The starting design was a helical minibinder of 68 residues, directed against the pyrroline-5-carboxylate reductase catalytic N-terminal domain-containing protein from Pentapetalae. All structures and binding outcomes described here came from computation rather than measurement.

Target sequence: MAESIARGVVKSGLLPASQIRTAHLGYARRTAFESFGVKVLDHNSQVVEDSDVVILSVKPQVVKGVVLQLRSLLSEKQLLVSVVAGVQLKDLQEWAGHSRFIRVMPNTPAAVGNAASVISLGAAATEDDGQLISKLFGAIGKVWTANEKLFDAITGLSHILYRDEKMGLIGLF

Starting binder sequence: SEKRDRVSTIAWDALFDLLARMEAKGFSEDKMVRLVREFIRYADRLIRRDEVTPESMRRVVLDIIDNN

Computed backbone of the complex, before any changes:
């Protein structure tokens, strides 16, 4: 998921690959990101420190640990974006100690023709934050804004289609 | 895979078609949540049986809309 998000942002022309950071331990994933110009860092903390927008693309069972490990680095400077299914804004915000969050269900490569993404804004996310994320995920298609209950129902389709996606953070400027 | 990518595109297009139709009919949030869950149950069955096509998914959407 993280690689497809980064490729989509670059392909849409919204950001050059040089403005994207990720941190991955696997050699194949590092090579894949580097192949289109994304900077691969050694640690997730470096991604957070170097980015204005941080995308959390981790499995639901580990997201709490990841957010808690990064908590001391988080401030109002970052817009936090979660693509983690089934983890509610209330919990993410509690773990991070900050409430500038947006949940996103990004479209898959197969849905690229209509950019079928769903977003849900946390209480401290601004209208400008929502517009920025809508542009990032909806450059070539439709973004559906939903309350969190409907968002969670919609993400059930992702669970049956995309069970075993690789994990990582995406930092954006 | 290319097959999973095609199935994914068909299924997401159908779900967003359902969402647009429910919004146009003024369905409540609770009703939309229930019908999205129903859609996903039908989609899962079609995926497991390798029967996802634009036609089969459209029939799911229209059956849900016409019965509610």
């Amino acid at each position: 998921m993280a690689e497809s998000i980064a490729r989509g942002v670059v392909k849409s022309g919204l950001l050059p690959a040089s403005q994207i950071r990720t941190a991955h331990l696997g050699y194949a994933r590092r090579t894949a990101f580097e192949s289109f110009g994304v900077k691969v860092l050694d640690h997730n903390s470096q991604v957070v420190e170097d980015s204005d927008v941080v995308i959390l693309s981790v499995k639901p069972q580990v997201v709490k640990g990841v957010v808690l490990q990064l908590r001391s680095l988080l401030s109002e400077k970052q817009l936090l974006v979660s693509v983690v299914a089934g983890v509610q804004l209330k919990d993410l915000q509690e773990w991070a100690g900050h409430s500038r969050f947006i949940r996103v269900m990004p479209n898959t490569p197969a849905a690229v023709g209509n950019a079928a993404s769903v977003i849900s804004l946390g209480a401290a996310a601004t209208e400008d934050d929502g517009q920025l994320i809508s542009k990032l995920f909806g450059a070539i298609g439709k973004v559906w804004t939903a309350n969190e209950k409907l968002f969670d129902a919609i993400t059930g389709l992702s669970h049956i289609l995309y069970r075993d996606e690789k994990m990582g953070l995406i930092g954006l400027f | 895979s290319e097959k999973r990518d095609r199935v994914s595109t068909i299924a997401w297009d159908a779900l967003f078609d359902l969402l647009a139709r429910m919004e146009a009919k003024g369905f409540s949030e609770d009703k939309m949540v229930r019908l999205v869950r129903e859609f996903i149950r039908y989609a899962d069955r079609l995926i497991r049986r390798d029967e996802v096509t634009p036609e089969s998914m459209r029939r799911v959407v229209l059956d849900i809309i016409d019965n509610n």

Below, residues numbered above 100 belong to the target and all others to the binder. The design rested its first two helices on a largely nonpolar surface. On helix 1, Trp12 lay among Met105, Ile154, Leu157, Ser158, Leu161 and Tyr162, while Phe16 covered the strand residues Ala116, Val118 and Trp144. Leu15 and Leu19 both met Ile154. On helix 2, Val33, Val36, Ile40 and Ile47 followed the target's helical stretch from Lys149 to Leu161. Polar contacts included a hydrogen bond from Glu29 to Asn147 and a salt bridge from Asp30 to Lys149. Each candidate was made from the incumbent, the best design up to that point, and compared with it.

The first candidate changed aspartate 5 to alanine, leucine 19 to glutamate, isoleucine 40 to methionine and aspartate 44 to glutamate, and was predicted to impair binding severely. Leu19 had packed against Trp144, Leu150 and Ile154, whereas Glu19 only grazed Leu150. Ala5 lost the contact with Ala110, Met40 lay on Ile154 and Leu157, and Glu44 formed a salt bridge with Arg163. Placing a carboxylate in a nonpolar patch was a plausible cause of the decline, although no replacement was tested separately.

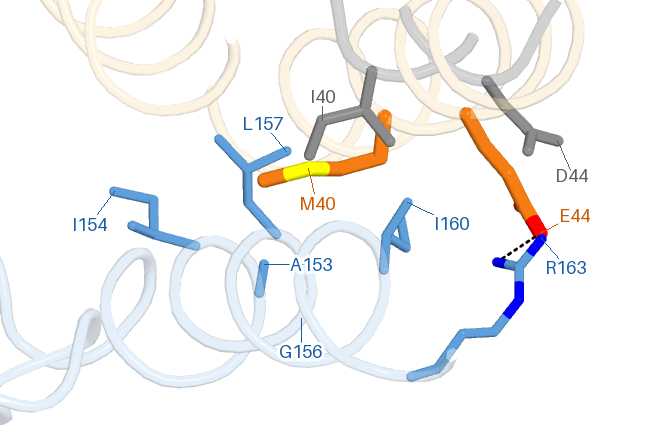
Isoleucine 40 to methionine and aspartate 44 to glutamate near Ile154, Leu157, Ile160 and Arg163, with old side chains in gray, new ones in orange and target residues in blue. Only one of the repeated predictions is pictured each time, with dashes for its possible hydrogen bonds; the discussion ignores those that don't recur across predictions.

Changing isoleucine 40 to phenylalanine alone was predicted to impair binding. The ring kept the contacts with Gly156 and Leu157 and also reached Ala153, Ile154 and Ile160. Elsewhere, however, Ala11 separated from Leu157, and Trp12 from Met105 and Ser158. The bulkier side chain may have gained its local packing by disturbing the seating of helix 1.

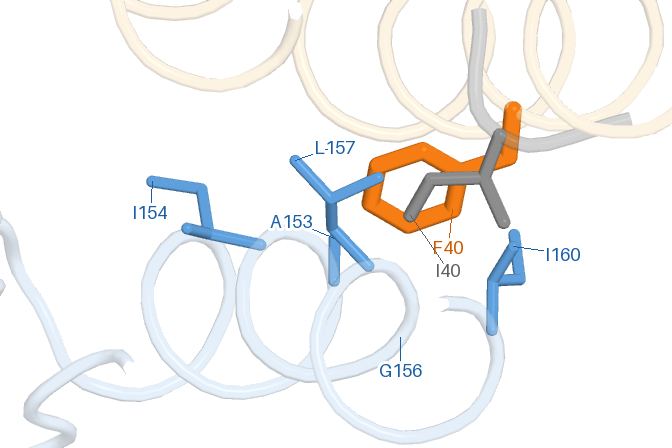
Isoleucine 40 to phenylalanine beside Ala153, Ile154, Gly156, Leu157 and Ile160.

With phenylalanine 16 changed to leucine, predicted binding was essentially unchanged. Phe16 had covered Ala116, Val118 and Trp144, while Leu16 made only a glancing contact with Ala116. The contacts did not explain why this loss was tolerated. The starting design remained the incumbent.

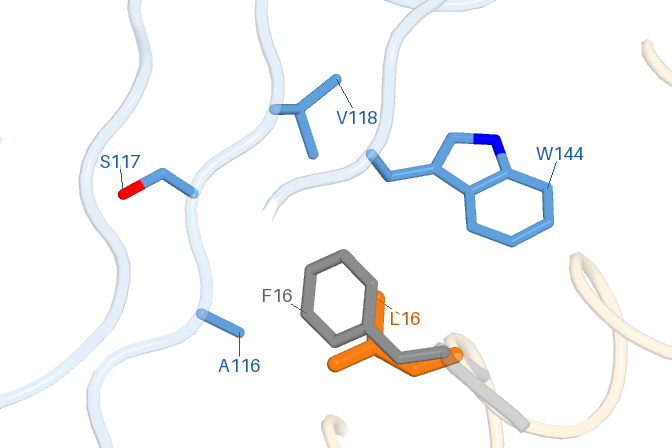
Phenylalanine 16 to leucine opposite Ala116, Val118 and Trp144.

The replacement of threonine 9 with valine was predicted to improve binding. Thr9 had formed a hydrogen bond to the backbone of Ala110 in a target loop. Valine, similar in shape but lacking the hydroxyl, made no persistent target contact, and Phe16 now also packed against Lys142. One interpretation was that the hydrogen bond had contributed little and that its removal let helix 1 settle more favorably. This candidate became the incumbent.

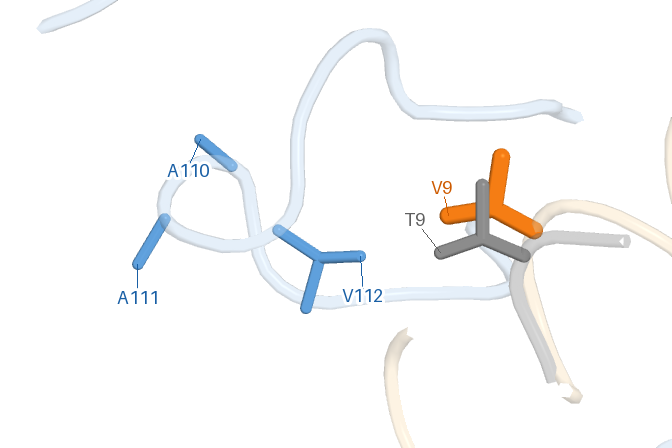
Threonine 9 to valine near Ala110, Ala111 and Val112.

The next candidate changed valine 7 to isoleucine, with no appreciable effect on predicted binding. Both side chains merely brushed Leu161, so the extra carbon apparently found little to pack against. The hydrogen bond between Ser8 and Tyr162 disappeared without evident cost. The incumbent was retained.

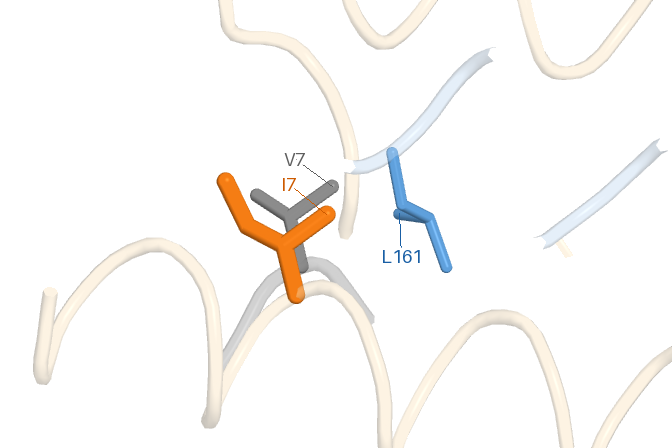
Valine 7 to isoleucine beside Leu161.

Leucine 15 to lysine, phenylalanine 16 to arginine, leucine 19 to isoleucine and glutamate 23 to arginine were together predicted to impair binding greatly. Lys15 exchanged packing on Ile154 and Leu157 for hydrogen bonds to His159 and the Ile154 backbone. Arg16 left Ala116 and Val118 and brought its positive charge close to that of Lys142. Ile19 retained only Ile154, and Arg23 moved from Trp144 to a hydrogen bond with the Thr145 backbone. The new polar contacts probably could not offset the lost nonpolar packing and the charge repulsion, though the individual contributions were unresolved.

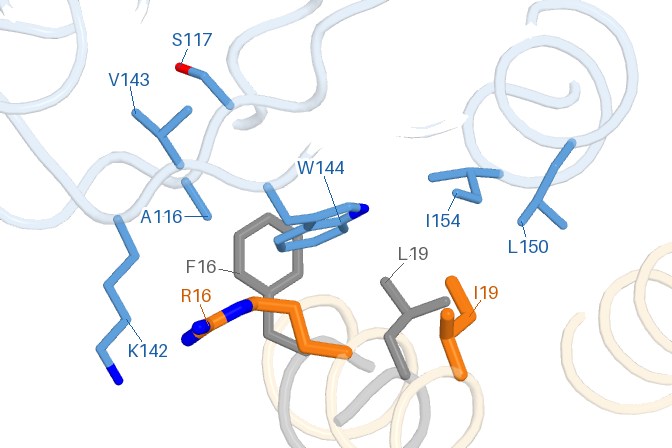
Phenylalanine 16 to arginine and leucine 19 to isoleucine near Ala116, Lys142, Trp144, Leu150 and Ile154.

Isoleucine 40 to threonine left predicted binding about where it was. In the incumbent, Ile40 touched Gly156, Leu157 and Ile160, and the smaller threonine kept only Ile160. Contacts of Ala11 with Leu157 and Ile47 with Ile160 were also lost. Taken with the phenylalanine result, this suggested that position 40 tolerated a smaller side chain more readily than a large ring. The replacement was not adopted at this step.

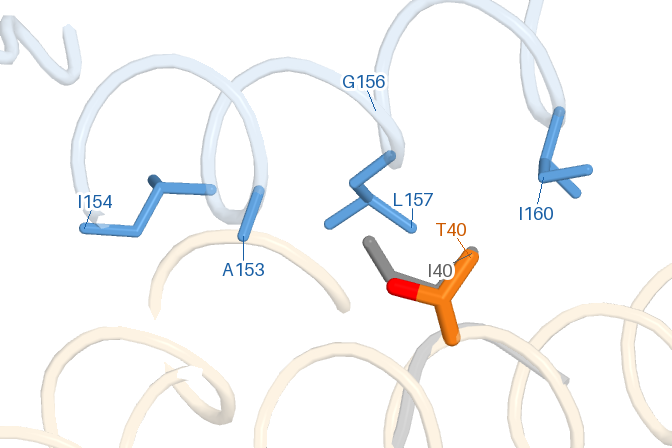
Isoleucine 40 to threonine near Gly156, Leu157 and Ile160.

A candidate changing aspartate 44 to asparagine was predicted to improve binding. In the incumbent, Asp44 packed against Ile160 and formed a salt bridge with Arg163. Asn44 preserved the packing but not the salt bridge. A neutral amide may have been easier to accommodate beside nonpolar Ile160, since a carboxylate is costly to remove from water and exposed salt bridges often return little. The new incumbent carried both Val9 and Asn44.

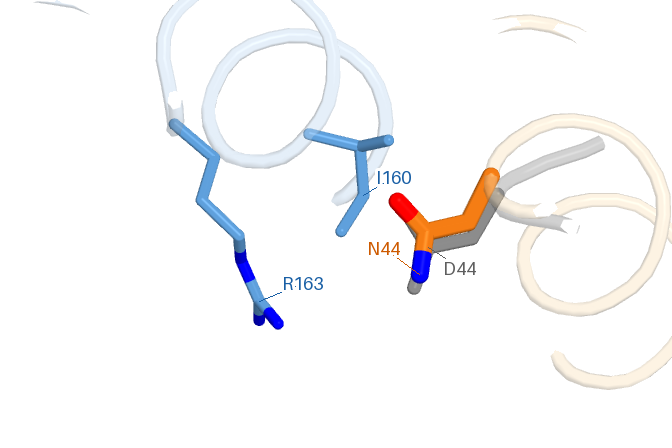
Aspartate 44 to asparagine beside Ile160 and Arg163.

Combining arginine 4 to aspartate, phenylalanine 16 to methionine, glutamate 23 to tryptophan and isoleucine 47 to leucine was predicted to impair binding severely. In the incumbent, Arg4 rested on Tyr162, Phe16 on the strand surface, Glu23 on Trp144, and Ile47 on Ile160 and Leu161. The candidate could not be placed reliably on the target, so neither its new contacts nor the responsible replacement could be identified.

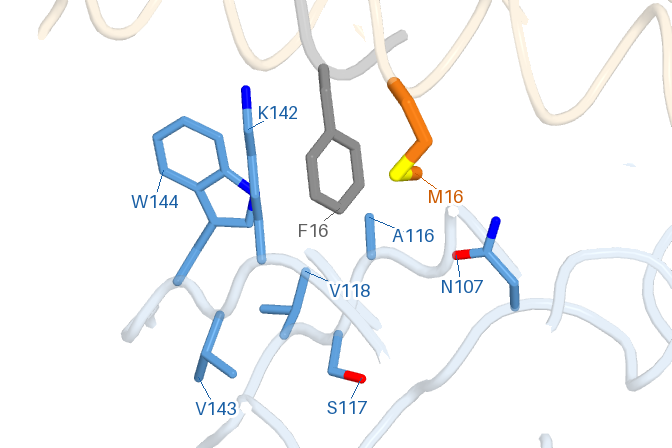
Phenylalanine 16 to methionine opposite Ala116, Val118, Lys142, Val143 and Trp144.

Another candidate changed arginine 4 to isoleucine, valine 9 to serine, glutamate 23 to leucine and methionine 32 to phenylalanine, and was likewise predicted to impair binding greatly. The original residues had touched Tyr162, Asn114 (lightly), Trp144 and Leu150, respectively. Again no dependable binding arrangement emerged. This candidate and the preceding one both altered Arg4 and Glu23, but that overlap did not establish either as the cause.

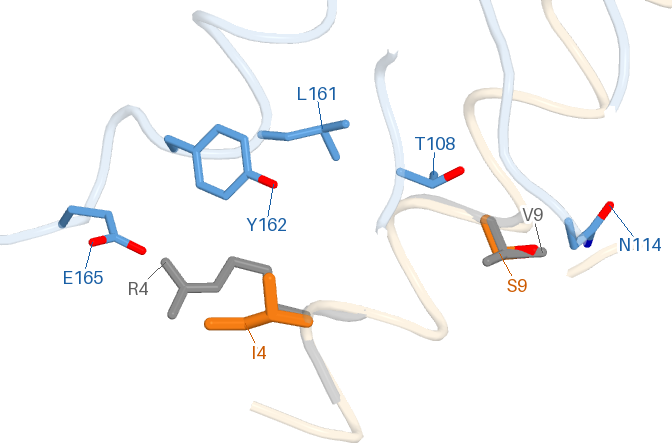
Arginine 4 to isoleucine and valine 9 to serine, with the variant laid onto the earlier design's pose, near Thr108, Asn114, Leu161 and Tyr162.

Valine 7 to isoleucine, methionine 32 to glutamine, isoleucine 40 to threonine and arginine 45 to glutamate were jointly predicted to improve binding. Ile7 still brushed Leu161, Gln32 touched Leu150 more lightly than methionine had, and Thr40 kept Gly156 and Leu157 but released Ile160. Neither residue at position 45 engaged the target steadily. Meanwhile, Ser8 gained packing on Leu161, and Trp12 shifted from Ile154 and Leu161 toward Met105 and Val118. This reseating may have helped, but no single replacement could be credited. Ile7 and Thr40 had each been neutral in an earlier incumbent, and the other two were never isolated. All four were carried forward.

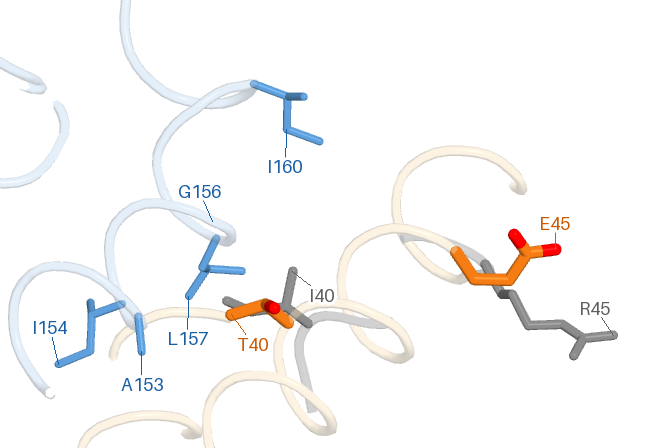
Isoleucine 40 to threonine and arginine 45 to glutamate, shown with Ala153, Gly156, Leu157 and Ile160.

On its own, phenylalanine 16 to isoleucine was predicted to impair binding sharply. Phe16 had spanned Ala116, Val118, Lys142, Val143 and Trp144, of which isoleucine reached only Trp144. Leu19 also lost Leu150 and Ile154, and Ile47 lost Ile160. Because leucine had been tolerated here, loss of the ring was not a sufficient explanation. Isoleucine branches next to the backbone and may have fitted this helical site poorly, although the two replacements were also made in different incumbents.

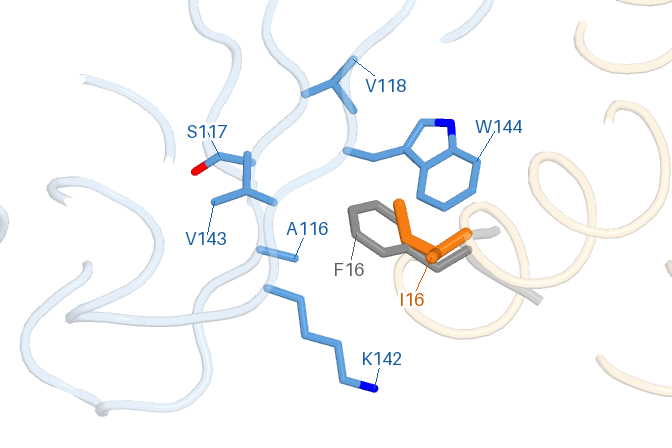
Phenylalanine 16 to isoleucine opposite Ala116, Val118, Lys142, Val143 and Trp144.

The candidate bearing aspartate 5 to glutamate, serine 8 to aspartate, aspartate 30 to asparagine and isoleucine 47 to methionine was predicted to impair binding markedly. The contact at position 5 moved from Ala110 to Val112, and that at position 8 from Leu161 to Thr108. Asn30 gave up the salt bridge with Lys149, while Met47 only skimmed Leu157 instead of packing against Ile160 and Leu161. Leu19 lost Leu150 and Ile154, and Val36 lost Ile154. Weakening contacts at both ends of helix 2 may have loosened the middle of the interface.

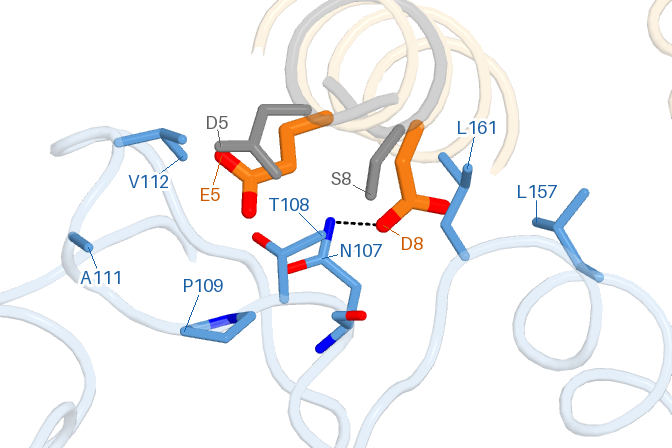
Serine 8 to aspartate and aspartate 5 to glutamate near Thr108, Val112 and Leu161.

Predicted binding held steady when glutamate 23 was changed to lysine. Both residues packed against Trp144, which suggested that the contact depended on the carbon portion of the side chain more than on the sign of its charge. The incumbent kept Glu23.

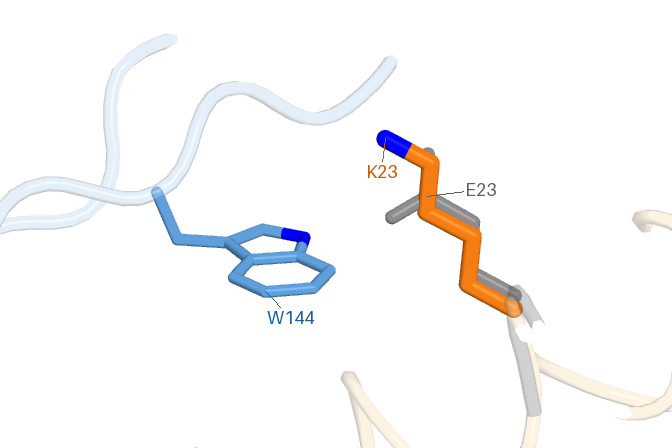
Glutamate 23 to lysine beside Trp144.

Tryptophan 12 to phenylalanine, phenylalanine 16 to isoleucine, threonine 40 to valine and aspartate 63 to serine were together predicted to impair binding. Phe12 retained Asn107, Ala116 and Val118 and gained Ile160, but lost Met105 and Leu157. Ile16 again reached only Trp144, and Leu19 lost Ile154. Val40 made the same contacts as threonine, and position 63, on helix 3, stayed clear of the target. Ile16 could have accounted for the decline, so the effect of the smaller ring at position 12 remained unknown. The contacts did not reveal why the decline was milder than with Ile16 alone.

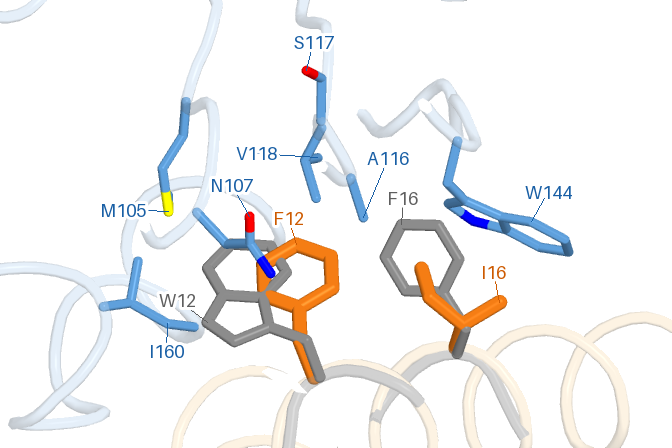
Tryptophan 12 to phenylalanine and phenylalanine 16 to isoleucine near Met105, Asn107, Ala116, Val118, Trp144 and Ile160.

Changing aspartate 5 to asparagine, serine 8 to asparagine, valine 33 to histidine and isoleucine 47 to leucine was predicted to impair binding heavily. Asn5 lost Ala110, Asn8 added Thr108 to its contact with Leu161, and Leu47 exchanged Leu161 for His159. His33 maintained packing on Lys149 and Leu150 and added a hydrogen bond to the Lys149 backbone. Leu19 nevertheless separated from Leu150 and Ile154. The larger side chains at positions 8 and 33 may have displaced the helices, but the cause was not isolated.

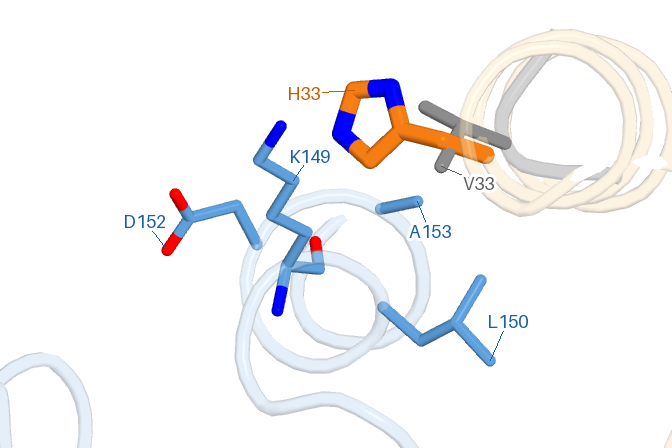
Valine 33 to histidine near Lys149, Leu150, Asp152 and Ala153.

Serine 8 to glycine, leucine 15 to phenylalanine, phenylalanine 16 to tyrosine and leucine 19 to glutamate gave a candidate predicted to impair binding severely. The original residues had formed a stripe along helix 1 that contacted Leu161, Leu157, Ile154, Leu150 and the strand surface. No credible placement was obtained for the candidate. Glu19 again introduced charge at a nonpolar site, and glycine tends to destabilize helices, but these remained possible explanations only.

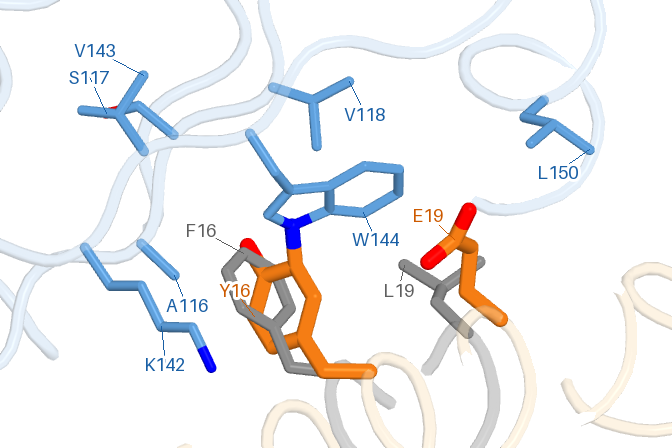
Phenylalanine 16 to tyrosine and leucine 19 to glutamate near Ala116, Val118, Trp144 and Leu150.

The best design overall was the incumbent carrying Ile7, Val9, Gln32, Thr40, Asn44 and Glu45. It was predicted to bind far better than the starting design, and its interface was modelled with confidence. In that model, Asn44 formed a hydrogen bond to the Gly156 backbone, Asp13 paired with Lys142, and Phe39 packed against Leu157.

Final binder sequence: SEKRDRISVIAWDALFDLLARMEAKGFSEDKQVRLVREFTRYANELIRRDEVTPESMRRVVLDIIDNN

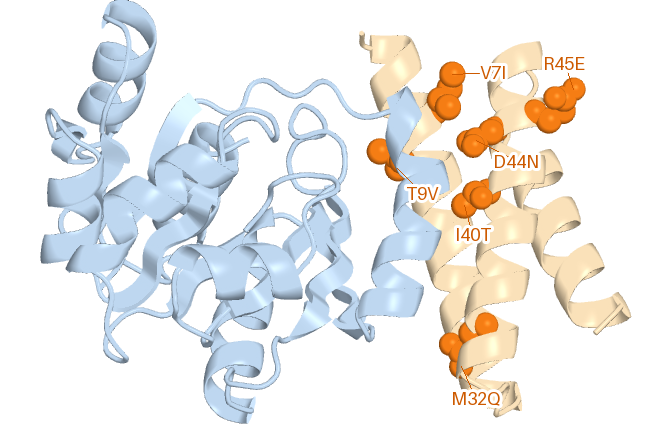
The whole final complex, with the target in pale blue, the binder in pale orange and side chains that differ from the start as orange spheres.

Overall, the predictions favored a conserved nonpolar center. It comprised Trp12 against Met105, Val118 and Leu157, Phe16 across the strands around Trp144, and Leu15 and Leu19 on Ile154, with Val33, Val36 and Ile47 following the target's helical stretch. Apart from Phe16, these residues were supported by their contacts and by combined replacements rather than by individual tests. Around this center, the favored design had valine at position 9, a neutral amide at 44, a compact side chain at 40, and acidic residues at 13 and 30 facing Lys142 and Lys149. Position 23 accepted either charge. The predictions disfavored isoleucine at 16, phenylalanine at 40, and combinations that put charge at 15, 16 or 19 or loosened Leu19 from Leu150 and Ile154. Added hydrogen bonds and salt bridges did not rescue candidates in which that central packing had been lost.